Interviewer: What is the target, and where does the binder sit?

Designer: It is a ribosomal RNA adenine dimethylase from Gammaproteobacteria, possibly a single domain. Our 66-residue minibinder lies against a site made of loops, strands and a short stretch of helix. All the structures and binding effects here are computed, and none has been checked by experiment.

Interviewer: The target sequence is MNAKFKFNDSLNLIKSFKTSGTITPSSKSLIKTLLAPIDFKSASCIIELGPGTGCVTRSLLERMSADCVLICFEVNEDFIEQLTALQDSRLRVVNACASSIRTILDELSIEDVDHIVSSLPLALIEDQVVKNILESVRSNLCEGGRFLQYQYSLNNYAELKPIFKAVKLDFTFRNMPPAFVYECIK

The starting binder is MKKIYQTKLYYLEVFEEDGYYVLKTRPIGEKEFFVQKVDKSKIDEEELEDVLERALQSDIEFVDEN

Here is the predicted structure of the unmutated complex.
């Protein structure tokens, strides 16, 4: 299997996860737990990775200040269309892989971001691609910035611990299946 | 480890099996369990208990807020 095929498989897996209904996912309780660390009064730039149909996206937009920018990285064209249809001037939808964060921020003249929120199914993504994503995430967060991720397993917990200053783990019952929520602090 | 956690809305049973913590969860009133296995190498017992106890408290607080 060549590198191009494995990269495309990871992108198709993200698309399949979001369309196959693996879990309807972003319940009110899960979103509350996931976004709890964000101080929306002070946040000026937030990235969302793998927003899908925008359940988490809409909650971010409802809580963000008028001056905050939300940048969504999504590769699925159907999801991009749905997100664009939200027609919020604070929202920028980018058709790019999550490993391309630096390139996009440079184009927007943004040095770093306050928070990165992720719905990416990291456990289903090829290990090297995950490593590239996590490096991109860490390097583009401000000091004290947070990477907020939910998963249905602990497969990536040990991998996250050495990358960030601290990783806080939470669990939610009210989501089916129940979910683990990771708060990773730079 | 063997422990049962219950709220008004959910039942969770945790036990050990062959190098795993096994989490069995169901909504109250349903009979089917969702089963998740967590490799013991990923988390120790004390950390897992803390996470689950905080989740229990959060579920209670969510119900009170509604």
């Amino acid at each position: 299997m060549n590198a191009k095929f494995k990269f495309n498989d990871s992108l198709n897996l993200i698309k399949s996860f979001k369309t196959s209904g693996t879990i309807t996912p972003s319940s009110k309780s899960l979103i509350k737990t996931l976004l709890a660390p964000i101080d929306f009064k002070s946040a000026s730039c937030i990235i969302e990775l793998g927003p899908g149909t925008g359940c988490v996206t809409r909650s971010l937009l409802e809580r963000m200040s008028a001056d905050c920018v939300l940048i969504c990285f999504e590769v699925n064209e159907d999801f991009i269309e749905q997100l664009t249809a939200l027609q919020d001037s604070r929202l920028r939808v980018v058709n790019a892989c999550a490993s391309s964060i630096r390139t996009i921020l440079d184009e927007l003249s943004i040095e770093d971001v306050d928070h990165i929120v992720s719905s990416l199914p990291l456990a289903l993504i090829e290990d090297q691609v995950v490593k590239n994503i996590l490096e991109s995430v860490r390097s583009n967060l401000c000091e004290g910035g947070r990477f907020l991720q939910y998963q249905y397993s602990l497969n990536n917990y040990a991998e996250l611990k050495p990358i960030f200053k601290a990783v806080k783990l939470d669990f939610t019952f009210r989501n089916m299946p129940p979910a683990f929520v990771y708060e990773c602090i730079k | 480890m063997k422990k049962i956690y219950q709220t008004k809305l959910y039942y969770l049973e945790v036990f050990e099996e062959d190098g795993y913590y096994v989490l069995k969860t169901r909504p109250i009133g349903e009979k089917e369990f969702f089963v998740q296995k967590v490799d013991k190498s990923k988390i120790d017992e004390e950390e897992l208990e803390d996470v689950l106890e905080r989740a229990l408290q959060s579920d209670i607080e969510f119900v009170d807020e509604n």

The first step is I43F, in a binder loop. How does it fare?

Designer: It is predicted to be damaging. Ile43 rests against the target's Leu154, whereas the phenylalanine variant cannot be placed reliably. A rigid ring may fit poorly where a compact, branched side chain sits. The starting design remains the current lead.

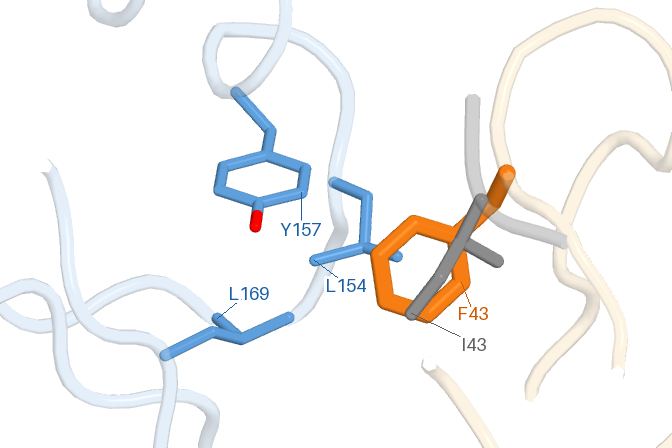
I43F near the target's Leu154, Tyr157 and Leu169, with the old side chain gray, the new one orange and target residues blue. These views use one predicted model apiece and draw its polar contacts as dashes; only those that persist from model to model count as bonds in the text.

Interviewer: What about Q6K, in the first strand?

Designer: It is predicted to be neutral and is not kept. Neither side chain makes lasting contact with the target. Elsewhere, the binder's Lys42 gains a hydrogen bond to the target's Asn155 backbone and its Glu47 pairs with Lys161, without evident benefit.

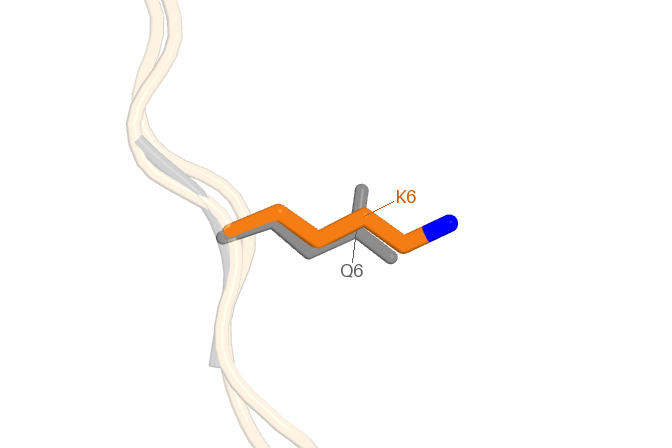
Q6K, with no target residue close enough to be drawn.

Interviewer: And L9E, in a loop?

Designer: The modelled interface improves greatly. Leu9 only grazes the target's Arg174, while glutamate forms a salt bridge with it. Giving that positive charge a partner probably explains much of the gain, though new contacts also appear elsewhere, including the binder's Ile43 against the target's Tyr157. This becomes the current lead.

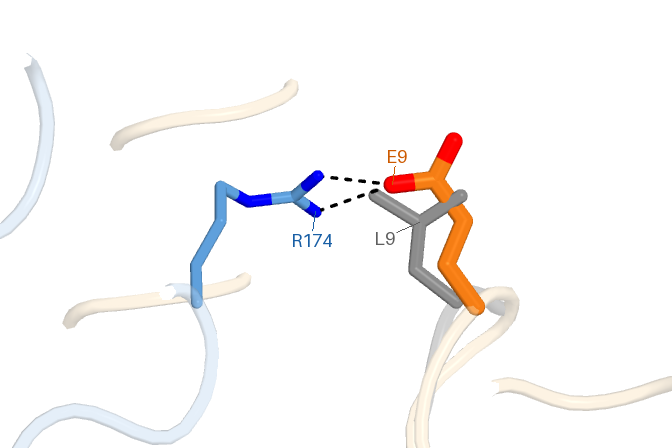
L9E beside the target's Arg174.

Interviewer: What happens with F34Y and Q36M in the fourth strand, plus F62P in the helix?

Designer: Together they are expected to hurt, so they are dropped. Tyr34 keeps the target's Pro177 and Pro178 but trades Met176 for Phe5. Met36 adds hydrophobic contacts, yet loses the hydrogen bonds Gln36 makes to the target's backbone at Tyr152 and Pro178. Pro62 gives up Phe62's contact with the target's Arg174 and may disturb the helix. The blame cannot be assigned to any one change.

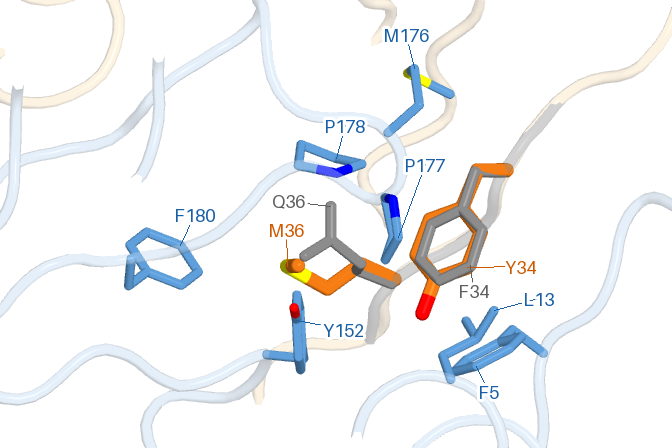
F34Y and Q36M among target residues including Tyr152, Met176, Pro177 and Pro178.

Interviewer: How about I43Y with the helix changes L52Y and R54E?

Designer: That set is predicted to be strongly deleterious and is discarded. No dependable pose emerges. In the current lead, Ile43 meets the target's Leu154 and Tyr157, Leu52 meets Phe171, and Arg54 pairs with Asp170. Glutamate could repel that aspartate, and the tyrosines could crowd their neighbours, but these possibilities are not separated.

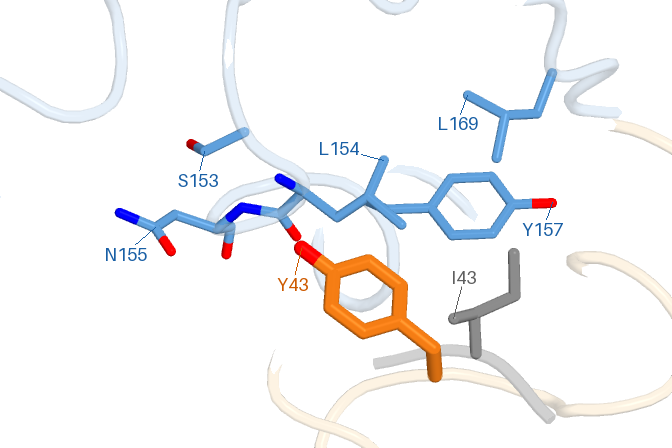
I43Y near the target's Leu154, Asn155 and Tyr157.

Interviewer: What does Y10L do in the second strand?

Designer: The modelled interface deteriorates sharply. Tyr10 lies against the target's Phe173 and Arg174, while leucine reaches only Phe173. The binder shifts, and its Leu12 loses contact with the target's Phe171 and Phe173. I infer that the broad ring helps seat this region, and tyrosine stays.

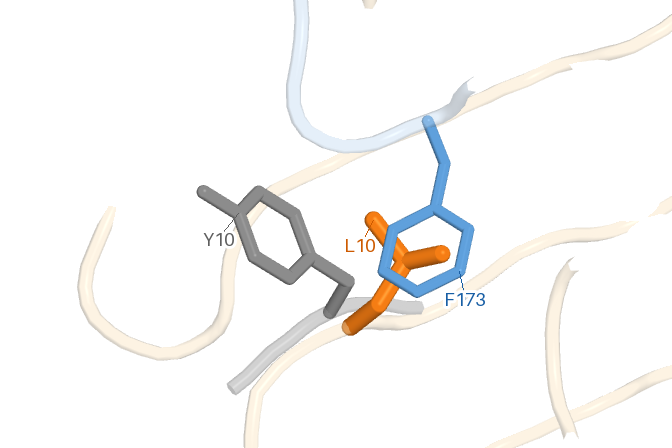
Y10L beside the target's Phe173.

Interviewer: And F34K?

Designer: It is inferior by the score, so Phe34 stays. That ring covers the target's Met176, Pro177 and Pro178, whereas lysine merely brushes Met176 and Pro178. A flexible, charged side chain seems a poor substitute on this nonpolar loop.

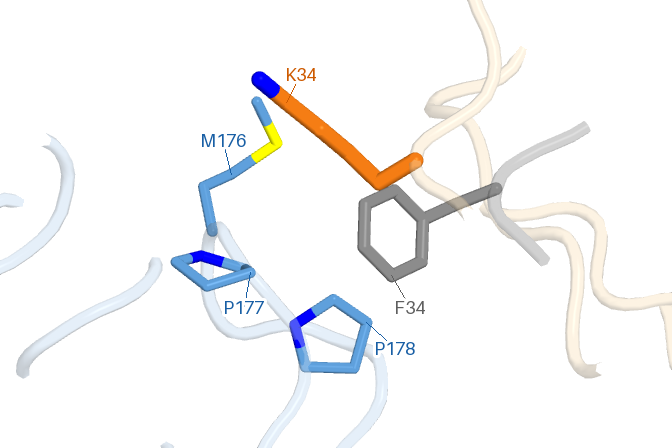
F34K beside the target's Met176, Pro177 and Pro178.

Interviewer: How do L23V in the third strand and E47L and R54K in the helix fare together?

Designer: They are predicted to be very damaging and are not kept. The binder's position becomes uncertain. In the current lead, Leu23 touches the target's Phe171, and Glu47 forms a hydrogen bond with Tyr157 and a salt bridge with Lys161, which leucine cannot do. Arg54 bonds to the target's Leu169 backbone as well as Asp170, and lysine may preserve its charge without its geometry. Any of these changes could contribute.

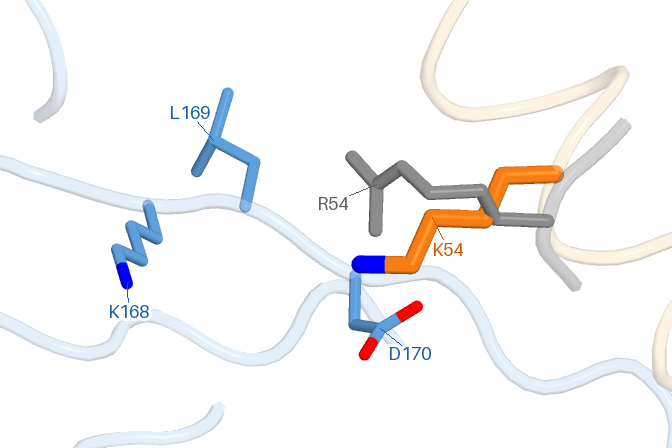
R54K near the target's Lys168, Leu169 and Asp170.

Interviewer: What about Q36L?

Designer: This is expected to hurt, and Gln36 is retained. Leucine finds the target's Leu13 and Phe171 but cannot make glutamine's hydrogen bonds to the Tyr152 and Pro178 backbone. Methionine loses those too, suggesting that polar bonding matters more here than extra hydrophobic contact.

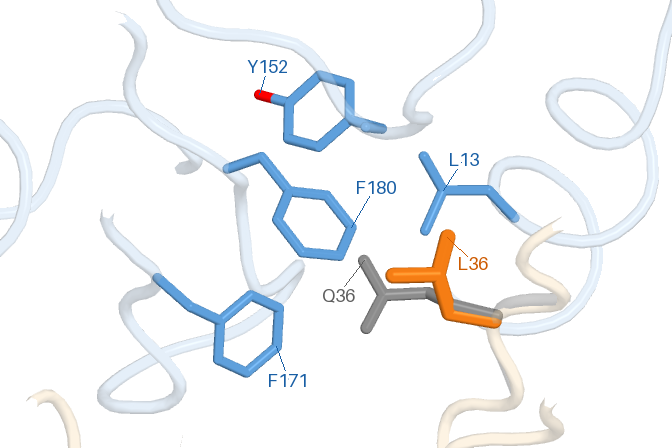
Q36L among the target's Leu13, Tyr152, Phe171 and Phe180.

Interviewer: And L52W, in the helix?

Designer: The modelled interface deteriorates, so leucine stays. Tryptophan keeps Leu52's contact with the target's Phe171 and adds Phe173, but the binder's Phe34 and Gln36 no longer nestle against the target's Pro178. The larger ring may gain its local contact by unsettling the fit elsewhere.

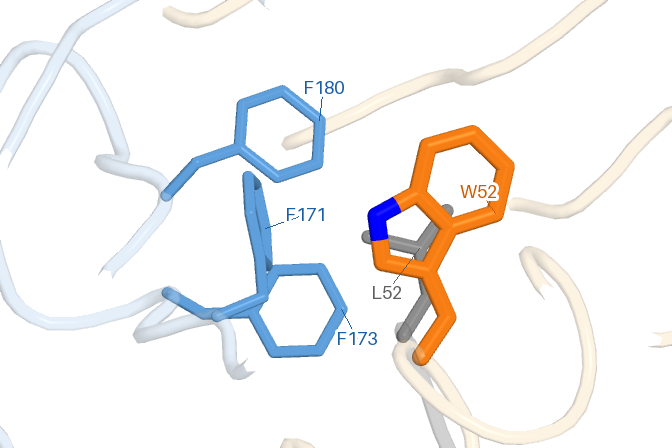
L52W near the target's Phe171, Phe173 and Phe180.

Interviewer: What comes of K42Q and I43T in the loop, with A55F in the helix?

Designer: The combination is predicted to be highly deleterious and is dropped. It yields no trustworthy placement. In the current lead, Lys42 and Ile43 flank the target's Leu154, and Ala55 sits against Phe171 and Phe173. Threonine offers less nonpolar surface, and phenylalanine may not fit in alanine's space, but the cause is unresolved.

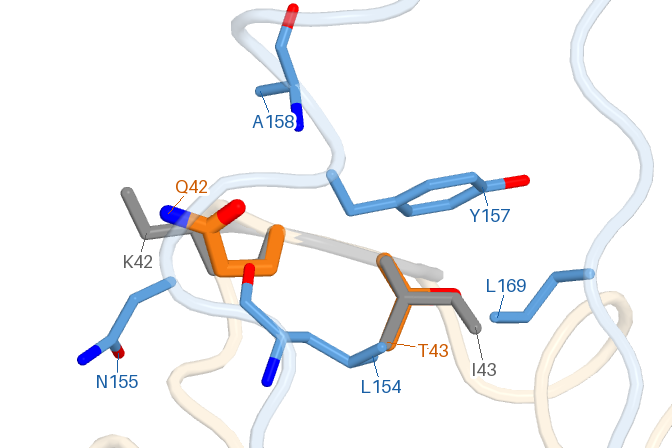
K42Q and I43T near the target's Leu154, Asn155, Tyr157 and Ala158.

Interviewer: And K42Q alone?

Designer: That is predicted to be advantageous and becomes the current lead. Like lysine, glutamine touches the target's Leu154 and Asn155 and bonds to the Asn155 backbone. It adds backbone hydrogen bonds at Tyr157 and Ala158, plausibly because an amide can both donate and accept. The previous step's setback therefore seems to involve I43T, A55F or the combination.

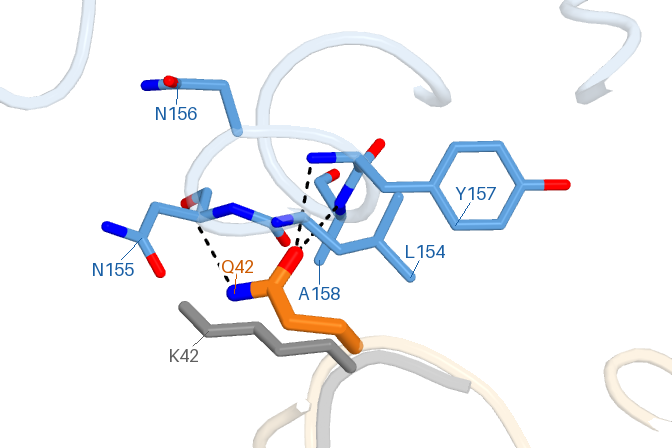
K42Q beside the target's stretch from Leu154 to Ala158.

Interviewer: How about L56Y, D59E and F62Y, all in the helix?

Designer: This variant is superior by the score, and all three changes enter the current lead. Tyr56 settles against the target's Phe173, which Leu56 scarcely reaches. Glu59 keeps aspartate's Phe173 contact and Arg174 salt bridge, and also lies along that arginine. Tyr62 touches Arg174 as phenylalanine does. Fuller coverage of this patch may explain the gain, but no single change can take the credit.

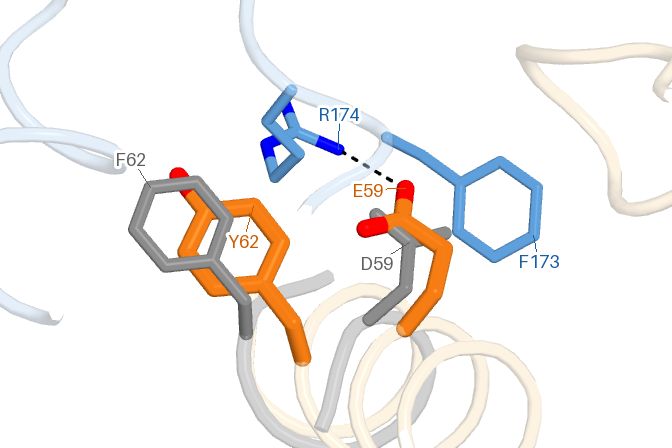
D59E and F62Y beside the target's Phe173 and Arg174.

Interviewer: What does P27L do in the third strand?

Designer: It is predicted to be tolerated, with no clear gain, so proline stays. Both side chains touch the target's Met176, and either seems to supply enough nonpolar surface.

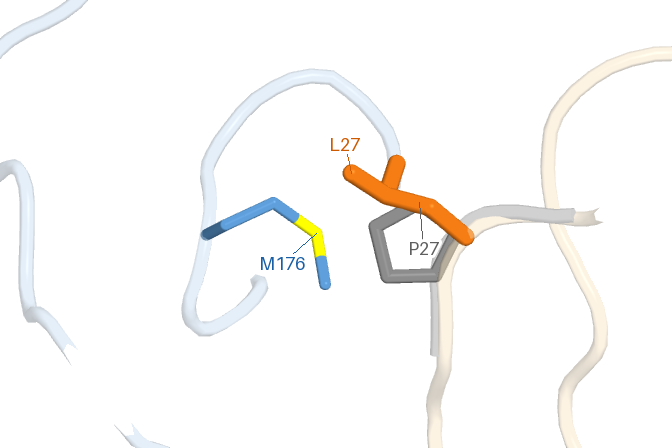
P27L beside the target's Met176.

Interviewer: And K37P, in the fourth strand?

Designer: It is predicted to be neutral and is not adopted. Lys37 hardly meets the target's Ser153, while the proline variant makes a hydrogen bond to it through the binder's backbone. The contacts do not explain why this brings no benefit.

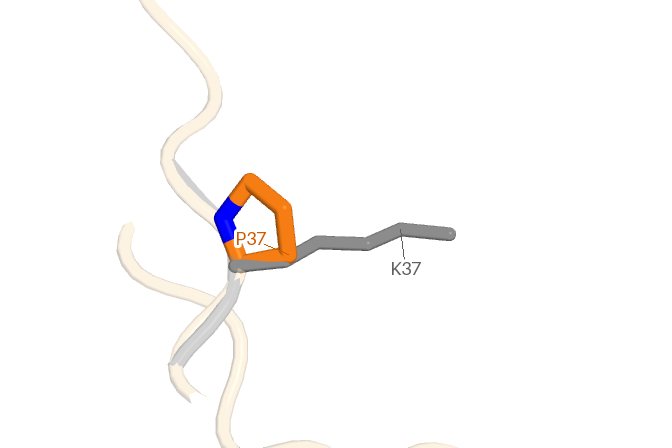
K37P, with no target residue near enough to be drawn.

Interviewer: Which design is best overall?

Designer: The one carrying L9E, K42Q, L56Y, D59E and F62Y. It is far superior to the start by the score, and its interface is predicted with confidence.

Its sequence is MKKIYQTKEYYLEVFEEDGYYVLKTRPIGEKEFFVQKVDKSQIDEEELEDVLERAYQSEIEYVDEN

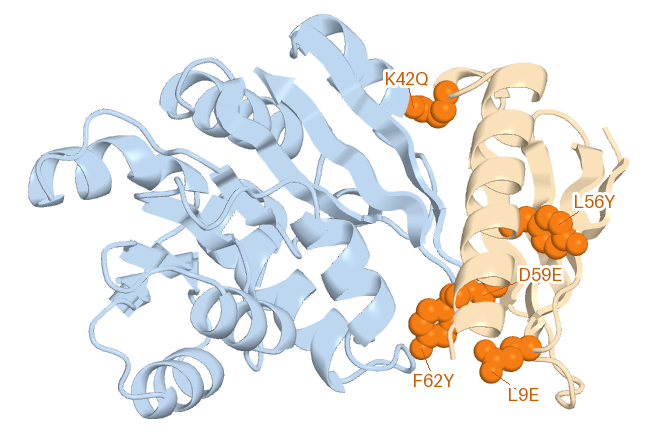
The final complex, with the target pale blue, the binder pale orange and the side chains that differ from the start as orange spheres.

Interviewer: So what does this target want from a binder?

Designer: The predictions favor nonpolar cover for the target's Phe171 and Phe173, supplied by the binder's Leu12, Leu23, Val51, Leu52, Ala55 and Tyr56. They favor aromatic rings at binder position 10, against Phe173 and Arg174, and at 34, against the loop around Pro177. Acidic side chains at binder positions 9 and 59 complement Arg174, while amides at 36 and 42 bond to the target's backbone. The binder's Glu47 and Arg54 pair with the target's Lys161 and Asp170 and look worth keeping, though each is changed only in combination.

The predictions argue against bulky rings at binder positions 43 and 52, leucine at 10, lysine at 34, and hydrophobic replacements for Gln36.